# A helical minibinder on a DUF3127 domain

The surface covered by this binder was a patch of β-strands and adjoining loops on a DUF3127 domain-containing protein from Prevotellaceae. The binder, 74 residues long, lay across it using its third and fourth helices.

Target sequence: MQLELQGQTIPNEKIIDEDTTLVIVGLNFEPGARWQFMYNGFKISMIVKDDALMQKINEGERFGKGDAIKVKLRRIQRYNKDYRTYENKSYKIIEFYEHVIPQKPLDMFKNEQ

Starting binder: MSLKEILILPVKEGELEFLRLVDEGKLAEFSDEEIDETRNQFFDLALEYSGTPAATRYYNMGMRVLEEAVRRRQ

Modelled complex:
């Protein structure tokens, strides 16, 4: 569905791809479950399907709350006629680059009393 | 000014003081424990205020602390 303005169409939806960092807020490894992230101060959720990321999970790499991932994030925006602006409708990781672990795992678990 | 003192300020004032700490190179002087605790607290505040301008400010501060934590792992 498209809108017209001055002889040009205004798309009802548009796609924006962006390299960004997502902070992990919630994990769920069950099939079809959504992971929760923080993106620019917003809590967002999506089903994680990226092949490289899923392979790391299947190989036993540990992901935890407070970790981050560097990704190419696809945002699908929909035009809101009431506000005359585009709003983010949904999110998809379309490329996984890096798992960022800010806490040193060895120090956290090593010989603490 | 400590990271704990920054956390109790109104967000705009806290951001100003935080950026001053970063500009002065003082973020590197805090312990790993302080860095980890503060990173979590900034992100918790960003979630609490989600959808407001304050959330973006807390998120950005949290990301800068995360960058410091990552730097320490290298």
């Amino acid at each position: 569905m498209q809108l017209e303005l001055q002889g040009q169409t205004i798309p009802n939806e548009k796609i924006i791809d962006e390299d960004t960092t997502l902070v992990i807020v919630g994990l769920n490894f069950e099939p079809g479950a959504r992971w929760q992230f923080m993106y620019n101060g917003f809590k967002i959720s999506m089903i994680v399907k990226d092949d490289a990321l899923m392979q790391k999970i299947n190989e036993g790499e540990r992901f935890g709350k407070g970790d981050a991932i560097k990704v190419k994030l696809r945002r699908i925006q929909r035009y809101n006629k009431d506000y005359r602006t585009y709003e983010n409708k949904s999110y998809k990781i379309i490329e996984f680059y890096e798992h960022v672990i800010p806490q040193k795992p060895l120090d956290m678990f090593k010989n603490e009393q | 000014m400590s990271l704990k003192e920054i956390l109790i300020l109104p967000v705009k004032e806290g951001e100003l003081e935080f950026l001053r700490l970063v500009d002065e190179g003082k973020l590197a002087e805090f312990s790993d424990e302080e860095i980890d605790e503060t990173r979590n607290q900034f992100f918790d505040l960003a979630l609490e205020y989600s959808g407001t301008p304050a959330a973006t400010r807390y998120y950005n501060m949290g990301m800068r602390v995360l960058e410091e934590a990552v730097r320490r792992r290298q």

The target's strands offered the nonpolar side chains of V23, V25 and M38, with loops at N40–G41 and I101–P102. All structures and effects on binding were computed, and none was measured. Each variant was built on the baseline, the best design up to that point, and compared with it. Mutations always refer to the binder.

## D36->S

The D36->S variant scored below the baseline. The aspartate, in helix 3, had rested against target Q103, and with serine the model could not place the binder confidently. Serine is shorter and uncharged, but one peripheral contact hardly explained the result.

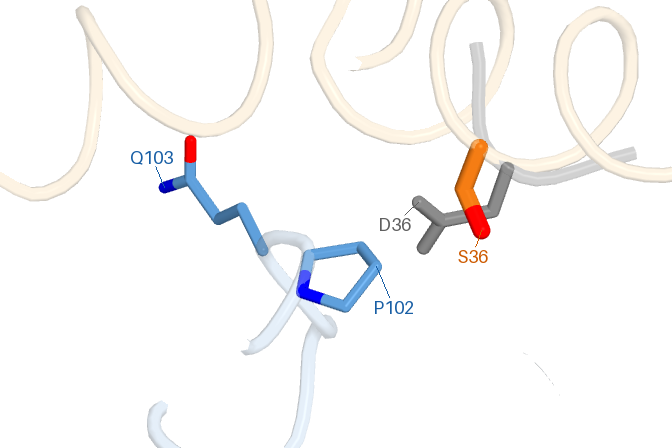
D36->S beside target P102 and Q103, with the old side chain gray, the new one orange and the target blue, as in all close-ups. Each close-up shows one of several predicted models, with close polar atoms joined by dashes; only those that persist from model to model count as bonds in the text.

## S50->I

Predicted binding was weaker with S50->I. This serine, in the loop between helices 3 and 4, had only grazed target G41, F42 and K43. Isoleucine gave no reliable complex, perhaps because a branched, nonpolar side chain suited the loop poorly.

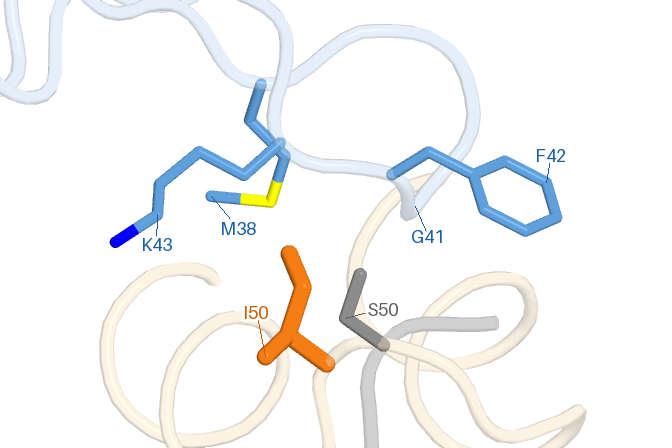
S50->I near target M38, G41, F42 and K43.

## Y59->N

With Y59->N, computed binding went up sharply. The tyrosine, in helix 4, had hydrogen-bonded to the backbone of target T21 and lain against target residues M38 through G41. Asparagine instead bonded to the backbone of N40 and G41. Binder G51 also gained a backbone-to-backbone hydrogen bond with target G41, while binder F43 lost target M38.

An amide can both donate and accept hydrogen bonds, and the shorter side chain probably let the binder settle closer to the target's loop. This variant became the baseline.

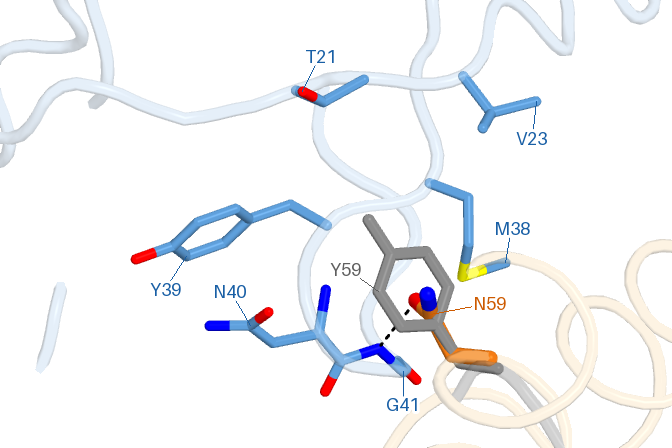
Y59->N with target T21, V23, M38, Y39, N40 and G41.

## D36->Q/A69->M

The pair D36->Q/A69->M scored far below the baseline. Glutamine kept the contact with target Q103, and methionine, in helix 4, kept the one with target P102. Binder R39 even gained a hydrogen bond to the backbone of target G66. The contacts did not account for the drop, and neither mutation could be singled out.

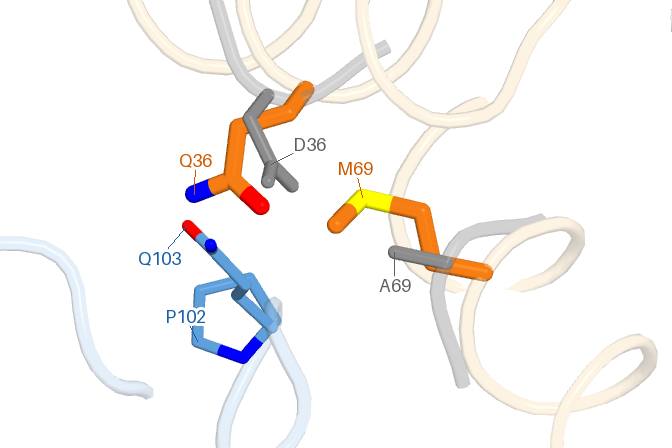
D36->Q/A69->M beside target P102 and Q103.

## M63->L/R72->F

By the model, M63->L/R72->F was more likely to bind. In helix 4, M63 had touched target T21, and leucine reached V23 as well. R72 had only brushed target K104, and phenylalanine found no consistent partner. Binder N59 gained target M38 and binder L66 gained target V100, although binder R73 lost its hydrogen bond to target I101.

Leucine plausibly fitted the nonpolar strand surface more snugly, but the mutations were not tested apart. Both were carried into the new baseline.

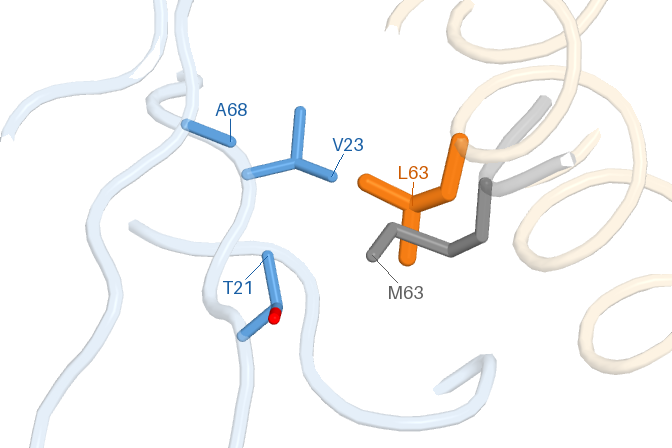
The M63->L mutation with target T21, V23 and A68.

## R39->Y/V70->I

Computed binding went down for R39->Y/V70->I. In helix 3, tyrosine reproduced the arginine's hydrogen bond to the backbone of target G66 and its contact with P102. In helix 4, isoleucine met target V100 where valine had met P102. Binder L63 lost target V23, which may have outweighed new contacts made by binder D32 and F43.

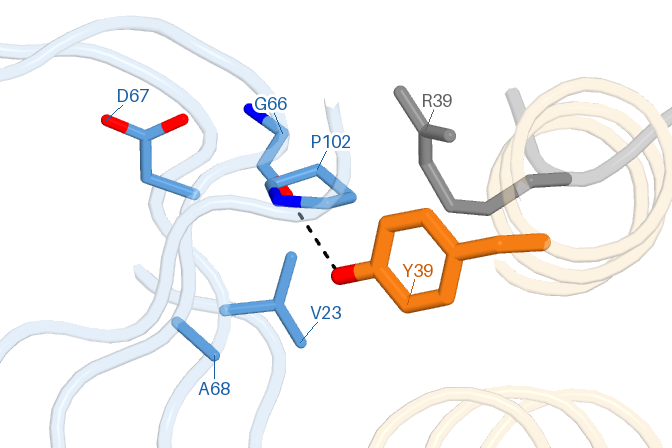
The R39->Y mutation with target V23, G66, D67, A68 and P102.

## F43->V/A55->G

F43->V/A55->G left predicted binding about unchanged. The smaller valine, in helix 3, kept target V23 but lost G66, and glycine, in helix 4, scarcely reached target G41, against which alanine had rested. Binder N59 lost packing with target M38 and N40, while a new salt bridge between binder D44 and target K65 may have compensated. The baseline was retained.

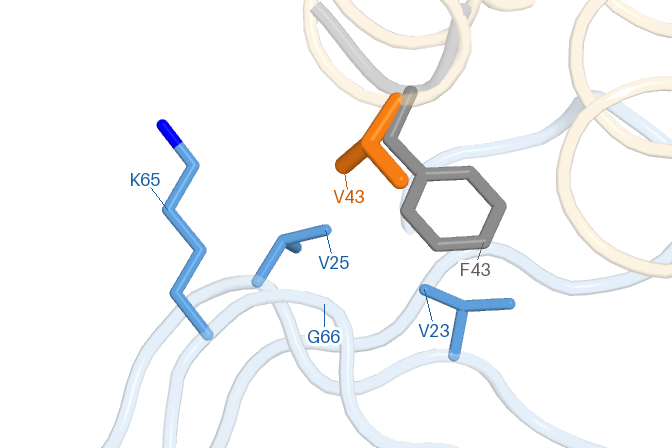
The F43->V mutation with target V23, V25, K65 and G66, the old binder overlaid on the new pose.

## L47->Q/L63->T

Predicted binding was much weaker with L47->Q/L63->T. L47, in helix 3, had covered target V25, M38 and K43, and L63 had covered target T21 and V23. With both leucines replaced, no dependable pose emerged. Polar side chains presumably matched this largely nonpolar face badly, though each mutation's share was unknown.

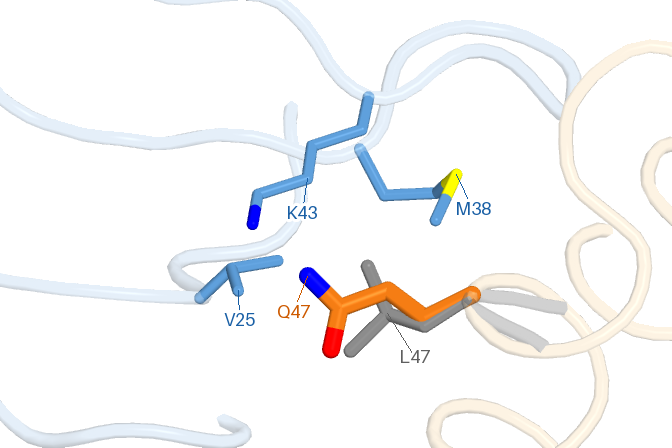
The L47->Q mutation with target V25, M38 and K43, the variant overlaid on the earlier pose.

## A69->R

A69->R made the binder far less likely to bind, by the model. The baseline alanine lay at the fringe of target P102, and arginine packed against that proline. Fuller contact thus brought no benefit, and the contacts left the loss unexplained.

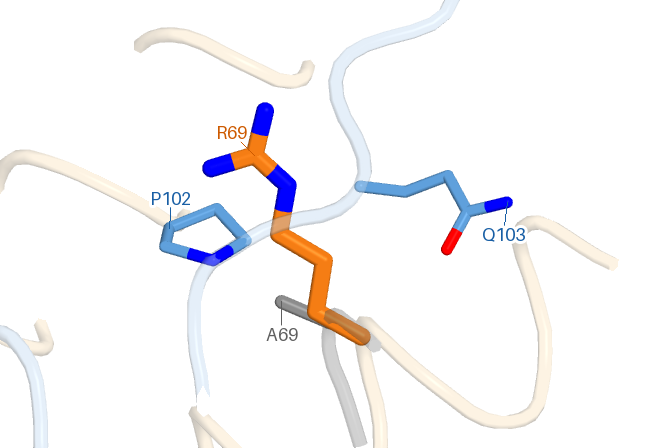
A69->R beside target P102 and Q103.

## L66->F

Computed binding fell steeply with L66->F. This helix 4 leucine had nestled among target A68, V100 and P102, and phenylalanine left the binder's position uncertain. Both residues are hydrophobic, so the rigid, larger ring was probably the wrong shape for the space.

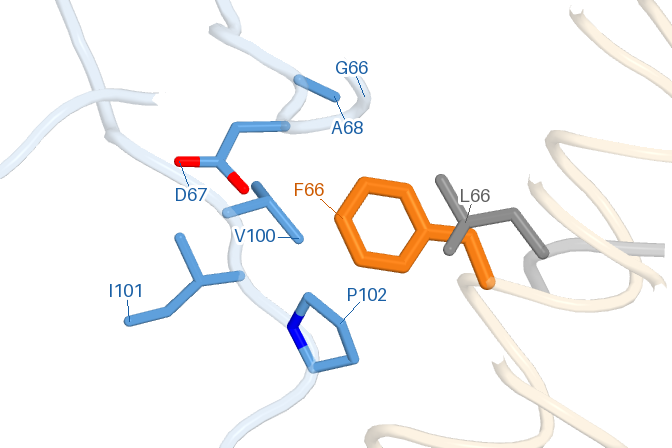
L66->F with target G66, D67, A68, V100, I101 and P102.

## A46->L

The A46->L variant scored below the baseline. The alanine, in helix 3, had touched target M38, and leucine added V23, but the pose shifted. Binder D32 gained a salt bridge to target K104, while binder L47 lost target M38 and K43, and binder S50 lost the baseline's hydrogen bond to the K43 backbone. The extra bulk seemed to displace useful neighbors.

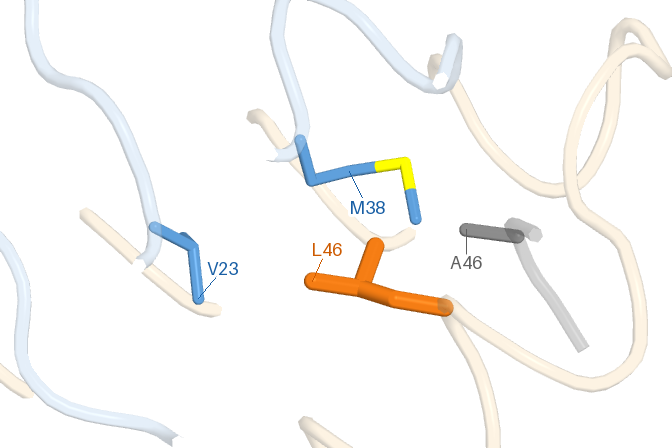
A46->L against target V23 and M38.

## A69->E

With A69->E, predicted binding was weaker. Alanine had just skimmed target P102, and glutamate did little more at P102 and Q103. It added a charge without a partner, but the contacts showed no clear cause.

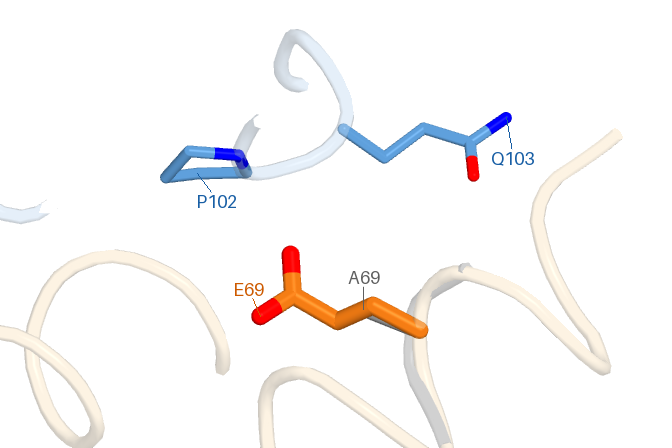
A69->E near target P102 and Q103, the old binder overlaid on the new pose.

## A69->N

A69->N scored far below the baseline, even though asparagine replaced a marginal contact with target P102 by a hydrogen bond to the Q103 backbone. Positive, negative and neutral replacements had now all fared worse, suggesting that alanine's small size or strong helix preference mattered more than charge.

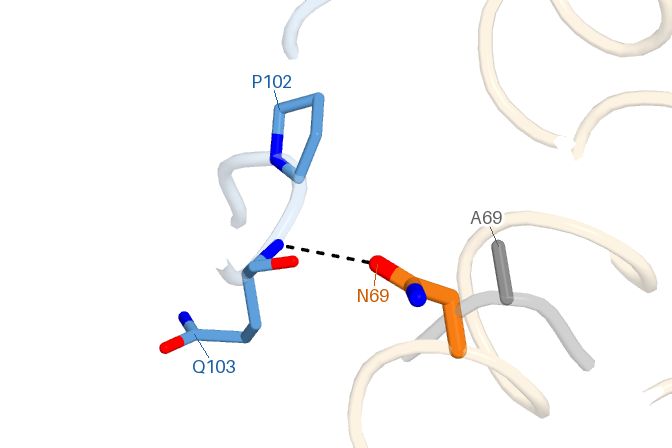
A69->N beside target P102 and Q103.

## A46->M/V70->R

The model rated A46->M/V70->R less likely to bind. Methionine added target V23 to the M38 contact, and binder L47 again lost target K43. Arginine traded target P102 for V100 and a salt bridge to target E98, but sat near the like charge of target K70, which paired with binder E67. Crowding at position 46, repulsion or the lost proline contact could each have contributed.

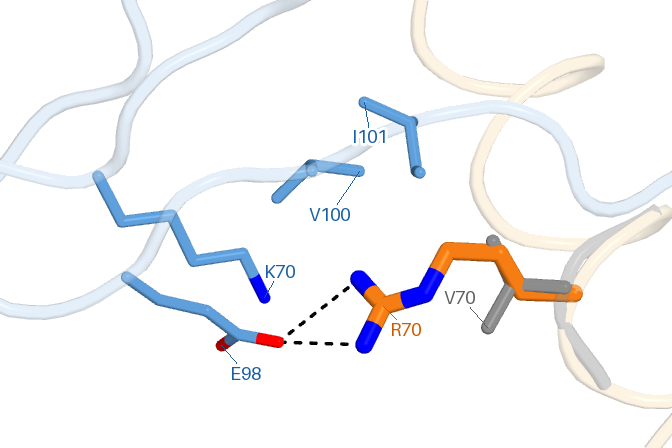
The V70->R mutation with target K70, E98, V100 and I101, the old binder overlaid on the new pose.

## T56->D

T56->D sent computed binding down sharply. The threonine, in helix 4, had packed against target N40 and hydrogen-bonded to its backbone. Aspartate yielded no convincing complex. Unlike a hydroxyl, a carboxylate cannot donate a hydrogen bond, and it is costly to bury, either of which could explain the loss.

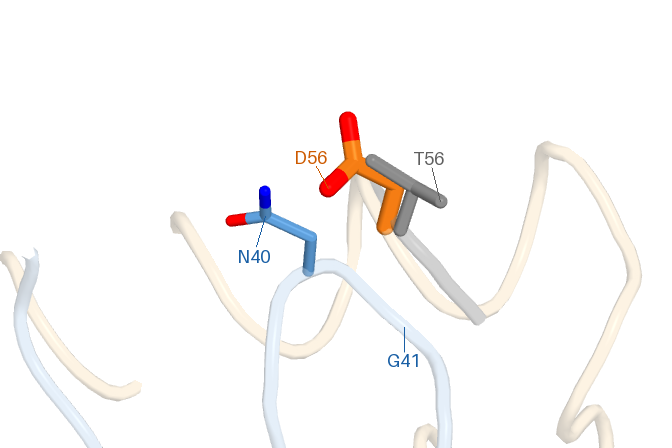
T56->D at target N40 and G41.

## V70->L

Predicted binding weakened with V70->L. Valine had sat against target P102, whereas leucine made only glancing contact with V100 and I101. All three replacements at this position lost the proline, so the compact valine apparently fitted it best.

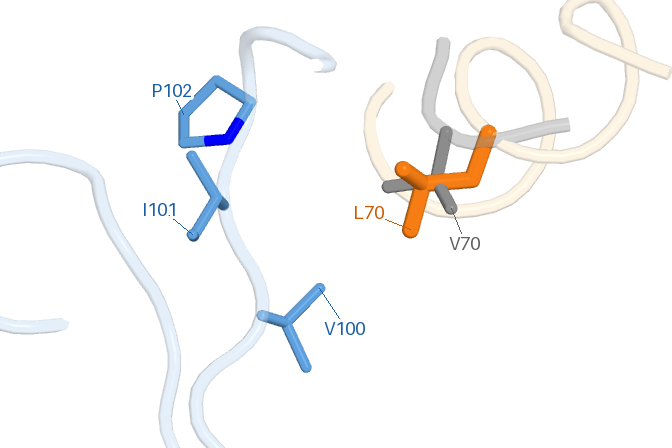
V70->L with target V100, I101 and P102.

## L63->M/L66->E

L63->M/L66->E scored far below the baseline, and the model found no settled pose. The leucines had covered target T21 and V23, and target A68, V100 and P102, respectively. Methionine at 63 had been tolerated earlier, so a charged glutamate among nonpolar residues was the likelier cause, although it was not tested alone.

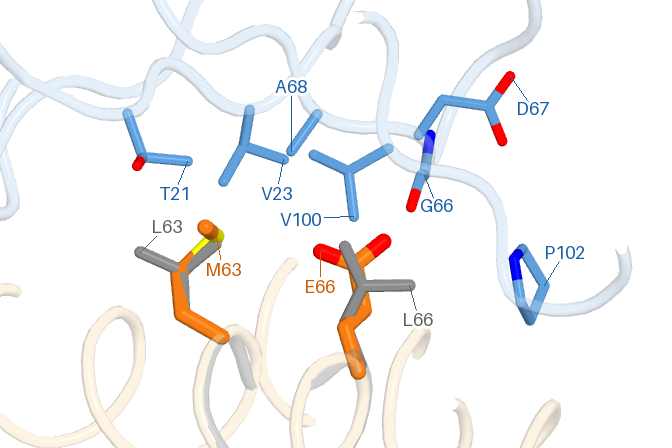
L63->M/L66->E with target T21, V23, G66, D67, A68, V100 and P102, the variant overlaid on the earlier pose.

## What the target wants from a binder

The best design carried Y59->N/M63->L/R72->F. It scored far above the starting binder, and its interface was predicted with confidence.

Final binder: MSLKEILILPVKEGELEFLRLVDEGKLAEFSDEEIDETRNQFFDLALEYSGTPAATRYNNMGLRVLEEAVRFRQ

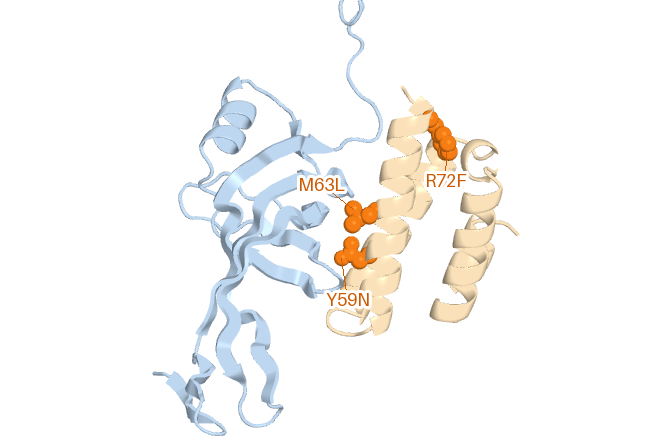
The final complex, target pale blue and binder pale orange, with the mutated side chains as orange spheres.

At the target's N40–G41 loop and nearby K43, the predictions favored small, uncharged groups that hydrogen-bond to backbone: binder N59, T56 and S50, together with the main chain of G51. Asparagine at 59 gave the clearest single gain.

Over the target's strands and P102, they favored medium aliphatic side chains: leucines at binder positions 47, 63 and 66, and valine at 70. The evidence for 47 and 63 came only from paired mutations. Binder R39 added a hydrogen bond to the backbone of target G66, while binder F43 and A55 could shrink together with little effect.

The predictions argued against enlarging binder A46 or A69, placing an aromatic ring at 66 or a carboxylate at 56, and making the leucine contacts polar. New contacts often accompanied weaker predicted binding, so the safer aim was to preserve both the hydrogen bonds at the loop and the close nonpolar fit beside them.